Researcher: A phenylalanine on a strand, beside a helix with a largely nonpolar face, marks this site on a Pseudomonas sporulation protein. The binder is a helical miniprotein of 92 residues.

The target sequence: MRKLMMVMAMLTLAGCGTAFEKAHEAVSQLLENPKTARFTNVRTTDQGNYCGQVKGKDAQGVYGPYRSYAAIPHGDRFEVVIDKDGNDPRVREVCGSAEELLPAVDAAEPGQRWEVRIVSGRNMGSVTDMAARLVENGFVASFVQRDGQTIVYLGPFDSKAEADKERARLMGSRGIESVVMPFSEADKP

The starting binder: QLSFNEYKALLEGMSRDELIAAMEEAKREARRIKAAHPKVYAEFERFLNQLVDGFNKAETLQEMVNYAKLHKTVLESLLMNAEVRAAERAAQ

Folding the sequences together gives this model.
Amino acid sequence: MRKLMMVMAMLTLAGCGTAFEKAHEAVSQLLENPKTARFTNVRTTDQGNYCGQVKGKDAQGVYGPYRSYAAIPHGDRFEVVIDKDGNDPRVREVCGSAEELLPAVDAAEPGQRWEVRIVSGRNMGSVTDMAARLVENGFVASFVQRDGQTIVYLGPFDSKAEADKERARLMGSRGIESVVMPFSEADKP
Amino acid sequence: QLSFNEYKALLEGMSRDELIAAMEEAKREARRIKAAHPKVYAEFERFLNQLVDGFNKAETLQEMVNYAKLHKTVLESLLMNAEVRAAERAAQ
Repeated sequence: MRKLMMVMAMLTLAGCGTAFEKAHEAVSQLLENPKTARFTNVRTTDQGNYCGQVKGKDAQGVYGPYRSYAAIPHGDRFEVVIDKDGNDPRVREVCGSAEELLPAVDAAEPGQRWEVRIVSGRNMGSVTDMAARLVENGFVASFVQRDGQTIVYLGPFDSKAEADKERARLMGSRGIESVVMPFSEADKP
Repeated sequence: QLSFNEYKALLEGMSRDELIAAMEEAKREARRIKAAHPKVYAEFERFLNQLVDGFNKAETLQEMVNYAKLHKTVLESLLMNAEVRAAERAAQ
């Protein structure tokens, strides 16, 4: 019984990691360059749908902007929609606005931890300036390098409410843009 | 103690040799912090090492300054993480 539980835990990154990976693979296939896909603000809804934002490189190797997506499971497959114009009614119907995202993730997994991911530029100068702003203003930040990019986040927090409070503090006190999302093994330093 | 803007100005005024010396002092500080907070340091160690590598490979003085500034900032963030964890233990 203990060996089976350990194997299941090792085969699934807290259960959520494997499911997000399958959804992200499905979303990536709609991009011109699937291998270049970058994801942010990833979450689940109460109906078990996957939402977030995605970008990828075009044919010239240049990243476009982040666009919202919905990945709706149908058995072993996904119905995937990427919001091309910023007003896609299917993405809004499934995923809602940013403020409507809050309740769905609280129901995802028992023991789910949360991070406040900092929105910053990708170059070293922008990351450096943001890190300095966070520390100088008393925010407790963590850093991880992933796929050639520096990810800066606050947390992890034990509840979404704690993460939401910290996100509000970032915007209210310093105008620092951030996104509350599930904390994953991939963001561990 | 220097403010962030004062530290930035200091680094940006340094020669290449002065920046190298500043990074060597930062690495000594990192070793002291590792001895004091080994569990927290382990979480930041890989990123701190990547910043040192970036500094060593930098092609311009501005890149060297950016890596040195970020390295120092990350050490400060490490210490803040250590303080938070200590406070959480005391509250248990």

How do they meet?

Modeller: Every structure and outcome here is computed, and none rests on measured binding. That phenylalanine is the target's Phe143. In what follows, residues numbered above 100 are the target's and the rest are the binder's. Binder helix 3 meets the target's strands, helix 4 runs along its helix and the following loop, and helix 1 reaches Ala132 and Glu136. Each variant is compared with the working design, the best so far.

Researcher: What does phenylalanine 44 to glutamine do, in helix 3?

Modeller: It gives a large predicted gain and is kept. Phe44 only grazes Ala141, Ser142 and Phe143, whereas Gln44 rests against the last two and hydrogen bonds to the Phe143 backbone. A polar amide probably suits this exposed strand backbone better than a ring does. Phe47 also reaches Val144, though Asn81 loses its hydrogen bond to Ala141 and Val84 leaves Val140.

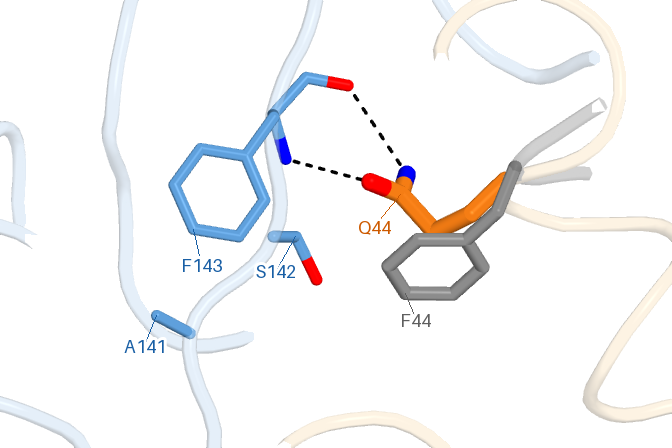
Phenylalanine 44 (gray) to glutamine (orange), with target Ala141, Ser142 and Phe143 in blue. These views use one predicted model apiece and draw its polar contacts as dashes; a bond that most other predictions lack is treated as absent in the text.

Researcher: And asparagine 66 to threonine, threonine 73 to leucine and valine 74 to phenylalanine, all in helix 4?

Modeller: Predicted affinity decreases sharply, with no reliable bound arrangement. In the working design, Asn66 skims the target helix, Thr73 sits against Ala131 and Val135, and Val74 meets Phe143. Larger side chains may crowd the latter two positions, but the effects cannot be separated.

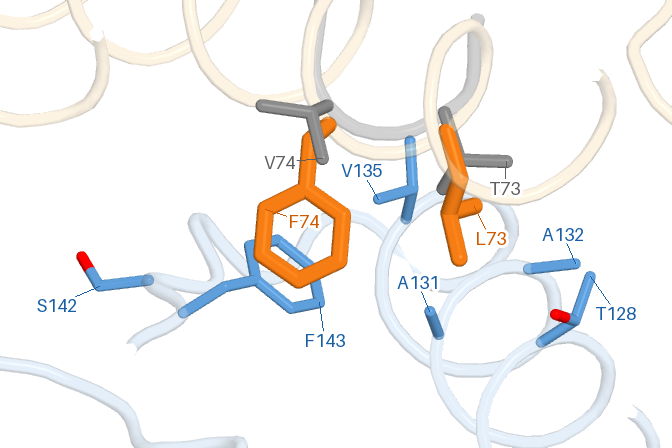
Threonine 73 to leucine and valine 74 to phenylalanine, overlaid on the earlier pose near target Ala131, Val135 and Phe143.

Researcher: What about histidine 71 to tyrosine?

Modeller: It is predicted to boost binding and joins the working design. Neither side chain at this helix 4 position holds a steady target contact. In helix 1, Phe4 gains packing with Ala132 and a backbone hydrogen bond to Glu136, and Lys8 forms a salt bridge with Asp129. The benefit may be indirect, through how the binder's helices settle together.

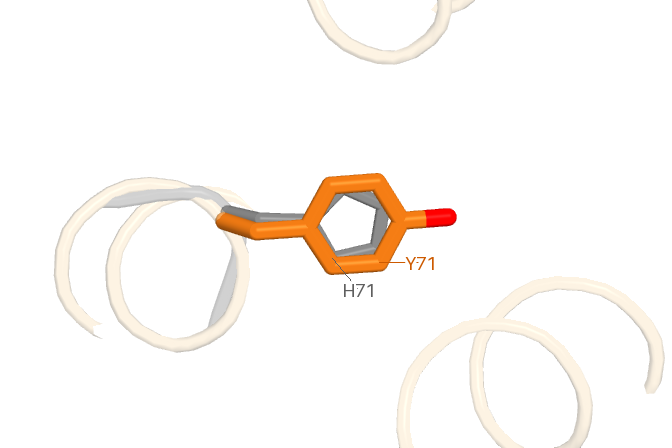
Histidine 71 to tyrosine, with no target residue near enough to draw.

Researcher: How do phenylalanine 4 to asparagine, threonine 73 to methionine and serine 77 to phenylalanine fare?

Modeller: The variant underperforms in silico. Met73 and Phe77 touch more of the target, but helix 4 loses the hydrogen bond from Ser77 to the Ala141 backbone. Asn4 only brushes Ala132 and Val135, where Phe4 packed, and the bond to Glu136 goes too. The added packing apparently fails to cover these losses.

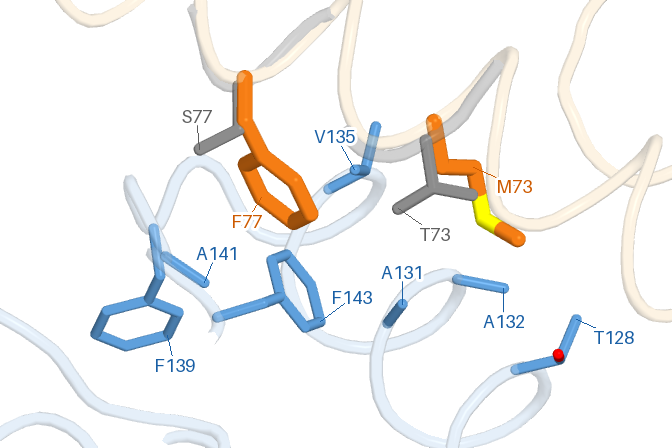
Serine 77 to phenylalanine and threonine 73 to methionine near target Ala131, Val135 and Ala141, with the old binder overlaid on the new pose.

Researcher: And phenylalanine 47 to methionine, lysine 69 to arginine and serine 77 to alanine?

Modeller: The predicted loss is large, and the binder has no dependable placement. The replacements remove the ring lying across Phe143, Val144, Gln145 and Thr150, alter a partner of Asp129, and delete the hydroxyl that bonds to Ala141. Any of these could contribute.

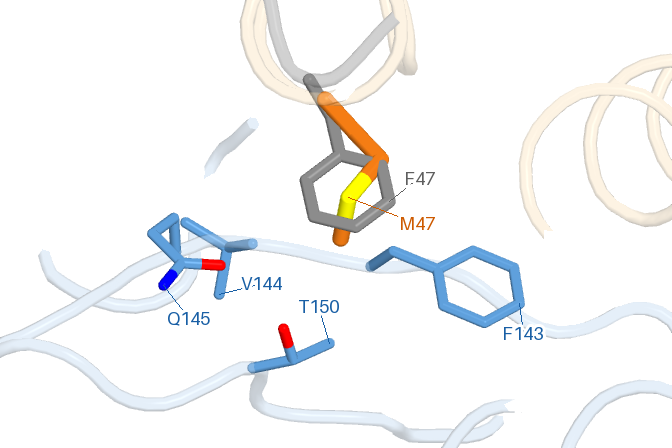
Phenylalanine 47 to methionine, overlaid on the earlier pose beside target Phe143, Val144, Gln145 and Thr150.

Researcher: What happens with phenylalanine 47 to glutamate alone?

Modeller: The predicted effect is strongly negative. Glu47 still touches Phe143 and Val144 from helix 3, but no longer Gln145 or Thr150. This strand surface seems to prefer a broad ring to a charge that is costly to shield from water.

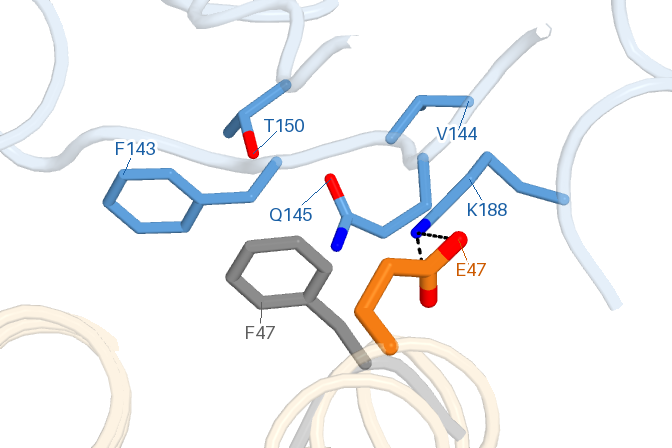
Phenylalanine 47 to glutamate, with target Phe143, Val144, Gln145 and Thr150.

Researcher: Serine 77 to tryptophan?

Modeller: It is predicted to diminish binding greatly, and no convincing complex forms. Serine sits close enough to bond to the Ala141 backbone. Tryptophan lacks that hydroxyl and is probably too bulky for so close an approach.

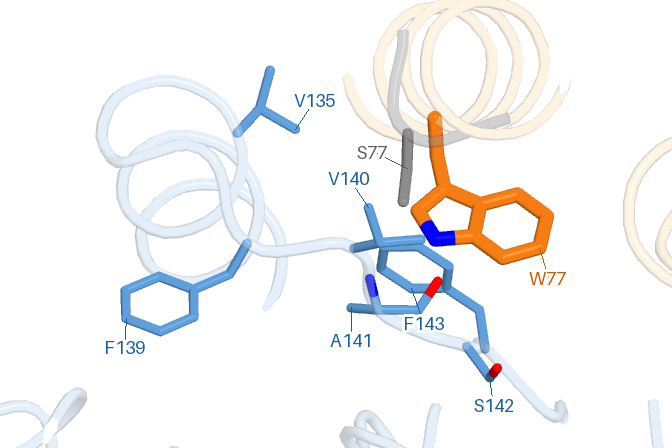
Serine 77 to tryptophan, with target Val135, Ala141 and Phe143.

Researcher: And methionine 80 to isoleucine, further along helix 4?

Modeller: Predicted affinity is about the same, so Met80 stays. Both side chains lie against Val135, Gly138 and Val140, suggesting that either hydrophobic shape can cover the turn from the target's helix into its loop.

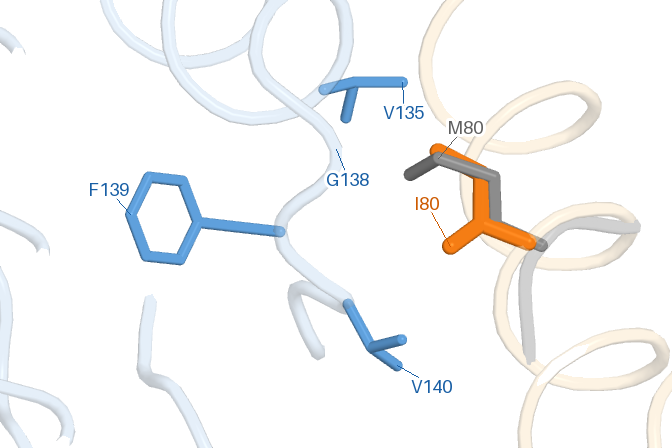
Methionine 80 to isoleucine, with target Val135, Gly138 and Val140.

Researcher: What does lysine 69 to asparagine do?

Modeller: It brings a predicted loss. Asn69 keeps the contact with Thr128 but loses the salt bridge to Asp129, while Met80 picks up Phe139. The cost could come from removing lysine's charge, its long nonpolar stem, or both.

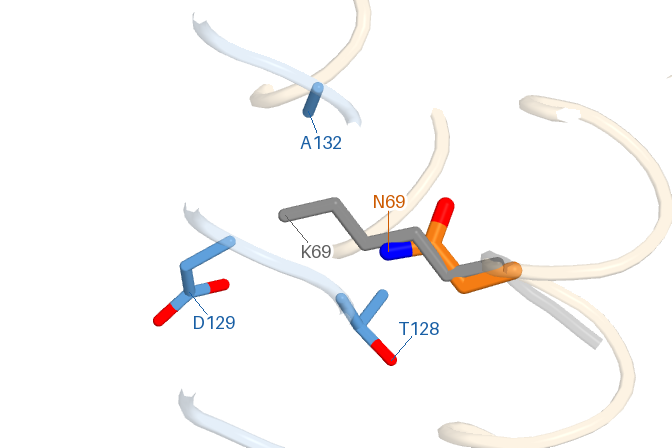
Lysine 69 to asparagine, with target Thr128, Asp129 and Ala132.

Researcher: How about phenylalanine 4 to leucine, lysine 69 to leucine and glutamate 76 to lysine?

Modeller: This variant outperforms in silico, and all three replacements carry forward. Leu4 preserves the contacts of Phe4. Leu69 keeps Thr128 without the bridge to Asp129. Glu76 hardly reached Val135, but Lys76 leans on it and pairs with Glu136, possibly relieving repulsion between two acids. Leu70 trades Thr128 for Phe143, Ser77 gains Val135, and Met80 gains Phe139. No single replacement can take the credit.

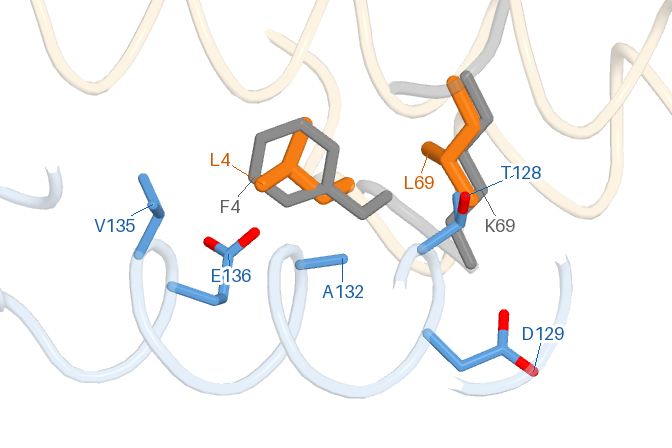
Phenylalanine 4 to leucine and lysine 69 to leucine, with target Thr128, Asp129, Ala132 and Glu136.

Researcher: And threonine 73 to leucine by itself?

Modeller: Predicted affinity decreases. Leu73 adds Ala132 to the contacts with Ala131 and Val135, but Leu70 leaves Phe143, Ser77 leaves Val135, and the Lys76 salt bridge opens. The larger side chain may nudge helix 4 out of position.

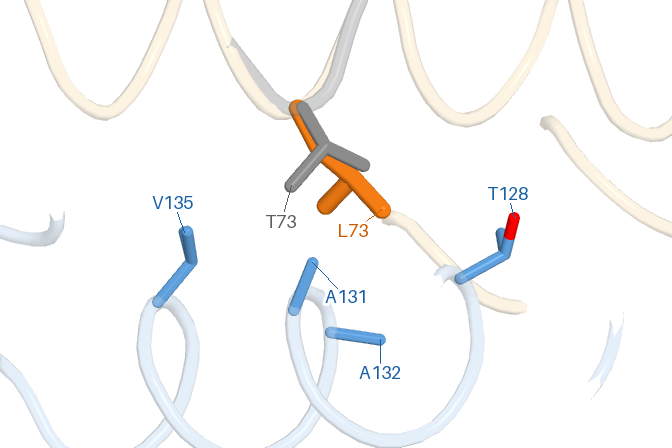
Threonine 73 to leucine near target Ala131, Ala132 and Val135, with the old binder overlaid on the new pose.

Researcher: What of phenylalanine 47 to methionine, serine 77 to phenylalanine and methionine 80 to valine?

Modeller: Together they give a large predicted loss. Met47 misses Thr150, Phe77 exchanges the Ala141 hydrogen bond for wider packing, and Val80 retains only a faint touch on Val140. Leu4 also loses Glu136, and Thr73 loses Val135. Bulk at 77 may again be a poor trade, though the other replacements could matter as much.

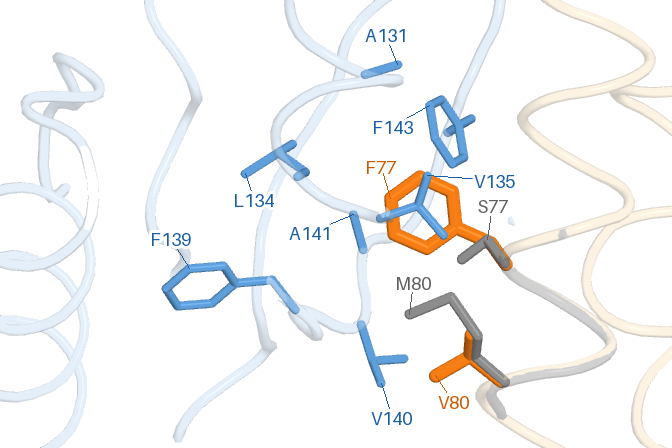
Serine 77 to phenylalanine and methionine 80 to valine near target Val135, Val140 and Ala141, with the old binder overlaid on the new pose.

Researcher: Lysine 76 to tyrosine?

Modeller: The predicted effect is roughly neutral, and Lys76 stays. Tyr76 only grazes Val135 and cannot form the salt bridge to Glu136, and Met80 loses Phe139. Those contacts therefore appear dispensable.

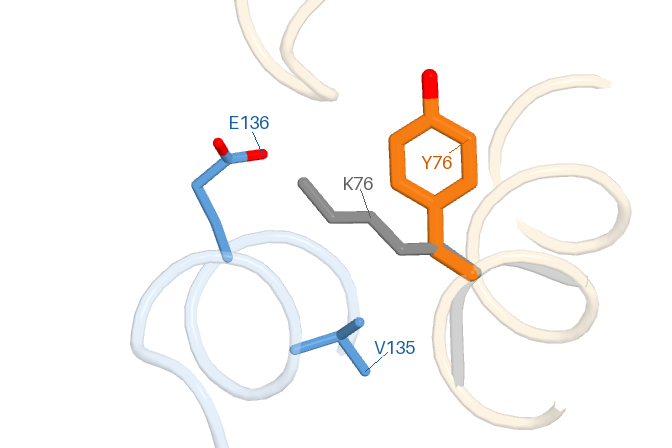
Lysine 76 to tyrosine, with target Val135 and Glu136.

Researcher: And glutamine 44 to phenylalanine, lysine 76 to tryptophan and serine 77 to lysine?

Modeller: Predicted affinity decreases steeply, leaving the binder's position uncertain. The side chains that bond to the backbones of Phe143 and Ala141 are both gone. That is a plausible cause, although a cost from Trp76 cannot be excluded.

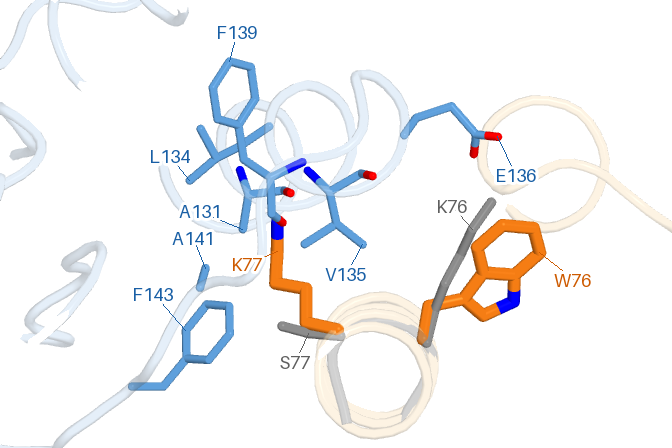
Serine 77 to lysine and lysine 76 to tryptophan, overlaid on the earlier pose near target Val135, Glu136 and Ala141.

Researcher: What does valine 74 to tryptophan do?

Modeller: It is predicted to diminish binding severely. Trp74 still meets Phe143 and also reaches Pro189. Gln44 now touches Pro189 too, but loses both its packing and its hydrogen bond with Phe143, and Ser77 leaves Val135. The large ring seems to displace Gln44 from the strand.

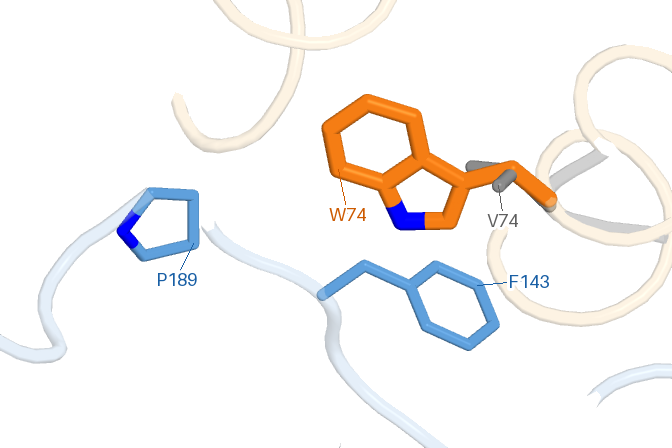
Valine 74 to tryptophan, with target Phe143 and Pro189.

Researcher: And lysine 8 to histidine, in helix 1?

Modeller: Predicted binding is essentially unchanged, so Lys8 remains. The salt bridge with Asp129 gives way to a glancing contact. Such pairs often add little when water competes for both charges, which may be the case here.

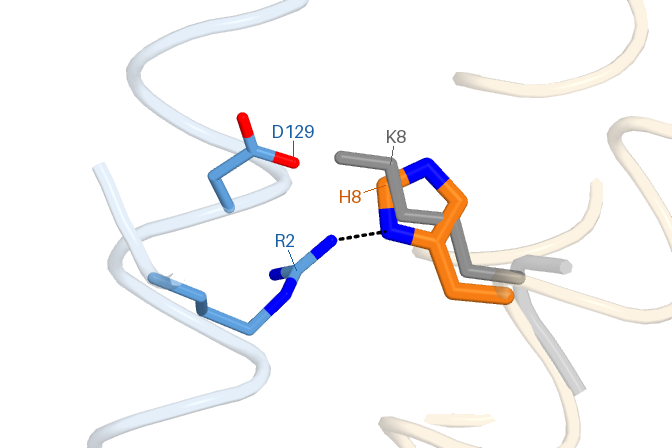
Lysine 8 to histidine, with target Asp129.

Researcher: How do lysine 8 to phenylalanine, glutamine 44 to serine and threonine 73 to methionine fare?

Modeller: The variant underperforms by a wide margin in silico, with no trustworthy complex. Phe8 cannot pair with Asp129, Ser44 may be too short to reach the Phe143 backbone, and Met73 may crowd the target helix. Their separate shares are unknown.

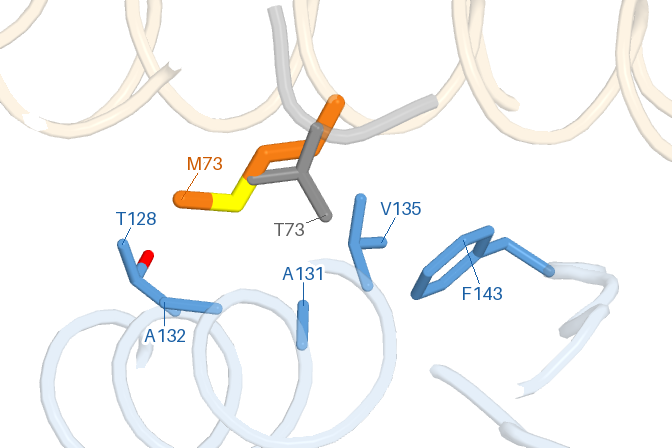
Threonine 73 to methionine, with target Thr128, Ala131, Ala132 and Val135.

Researcher: What about lysine 76 to histidine?

Modeller: There is no clear predicted gain or loss, and lysine is retained. Like tyrosine, histidine only brushes Val135, and both the Glu136 salt bridge and the contact of Met80 with Phe139 disappear. The position looks tolerant.

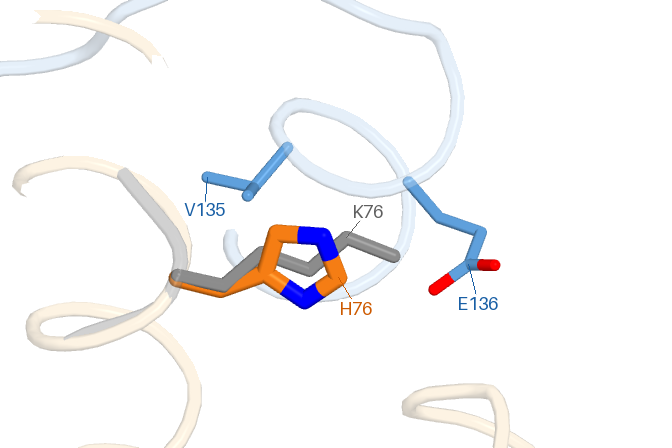
Lysine 76 to histidine, with target Val135 and Glu136.

Researcher: Which design ranks highest overall?

Modeller: The one combining phenylalanine 4 to leucine, phenylalanine 44 to glutamine, lysine 69 to leucine, histidine 71 to tyrosine and glutamate 76 to lysine. It shows a large predicted gain over the start, and its interface is modelled with confidence.

Its sequence: QLSLNEYKALLEGMSRDELIAAMEEAKREARRIKAAHPKVYAEQERFLNQLVDGFNKAETLQEMVNYALLYKTVLKSLLMNAEVRAAERAAQ

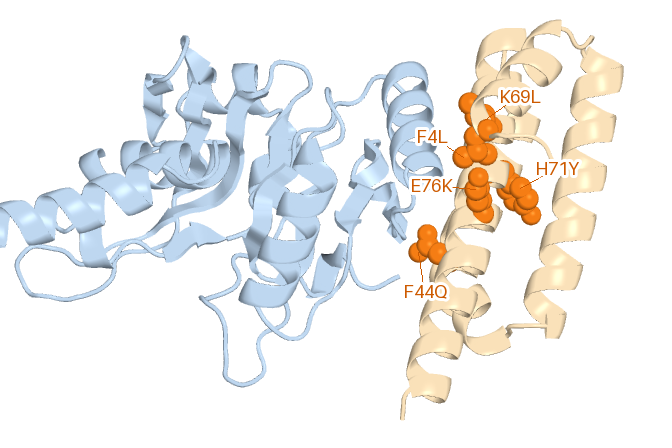
The whole final complex, with the target pale blue, the binder pale orange and side chains that differ from the start as orange spheres.

Researcher: So what does this target want from a binder?

Modeller: The predictions favor hydrogen bonds to its exposed backbone, surrounded by nonpolar packing. That means a glutamine at 44 reaching Phe143, a small serine at 77 reaching Ala141, and an aromatic ring at 47 across the strands. Compact side chains suit the middle, with Thr73 against the target helix and Val74 beside Leu70 on Phe143. Hydrophobic residues at 4 and 80 flank Val135, and tyrosine is favored at 71 despite having no steady target contact.

The salt bridges from 8 and 76 each appear optional, and at 69 leucine is accepted in combination while asparagine is disfavored. The predictions argue against an acid at 47, against giving up either hydrogen bond to the target's backbone, and against bulk at 73, 74 or 77, where a larger side chain can touch more of the target while its neighbors lose their hold.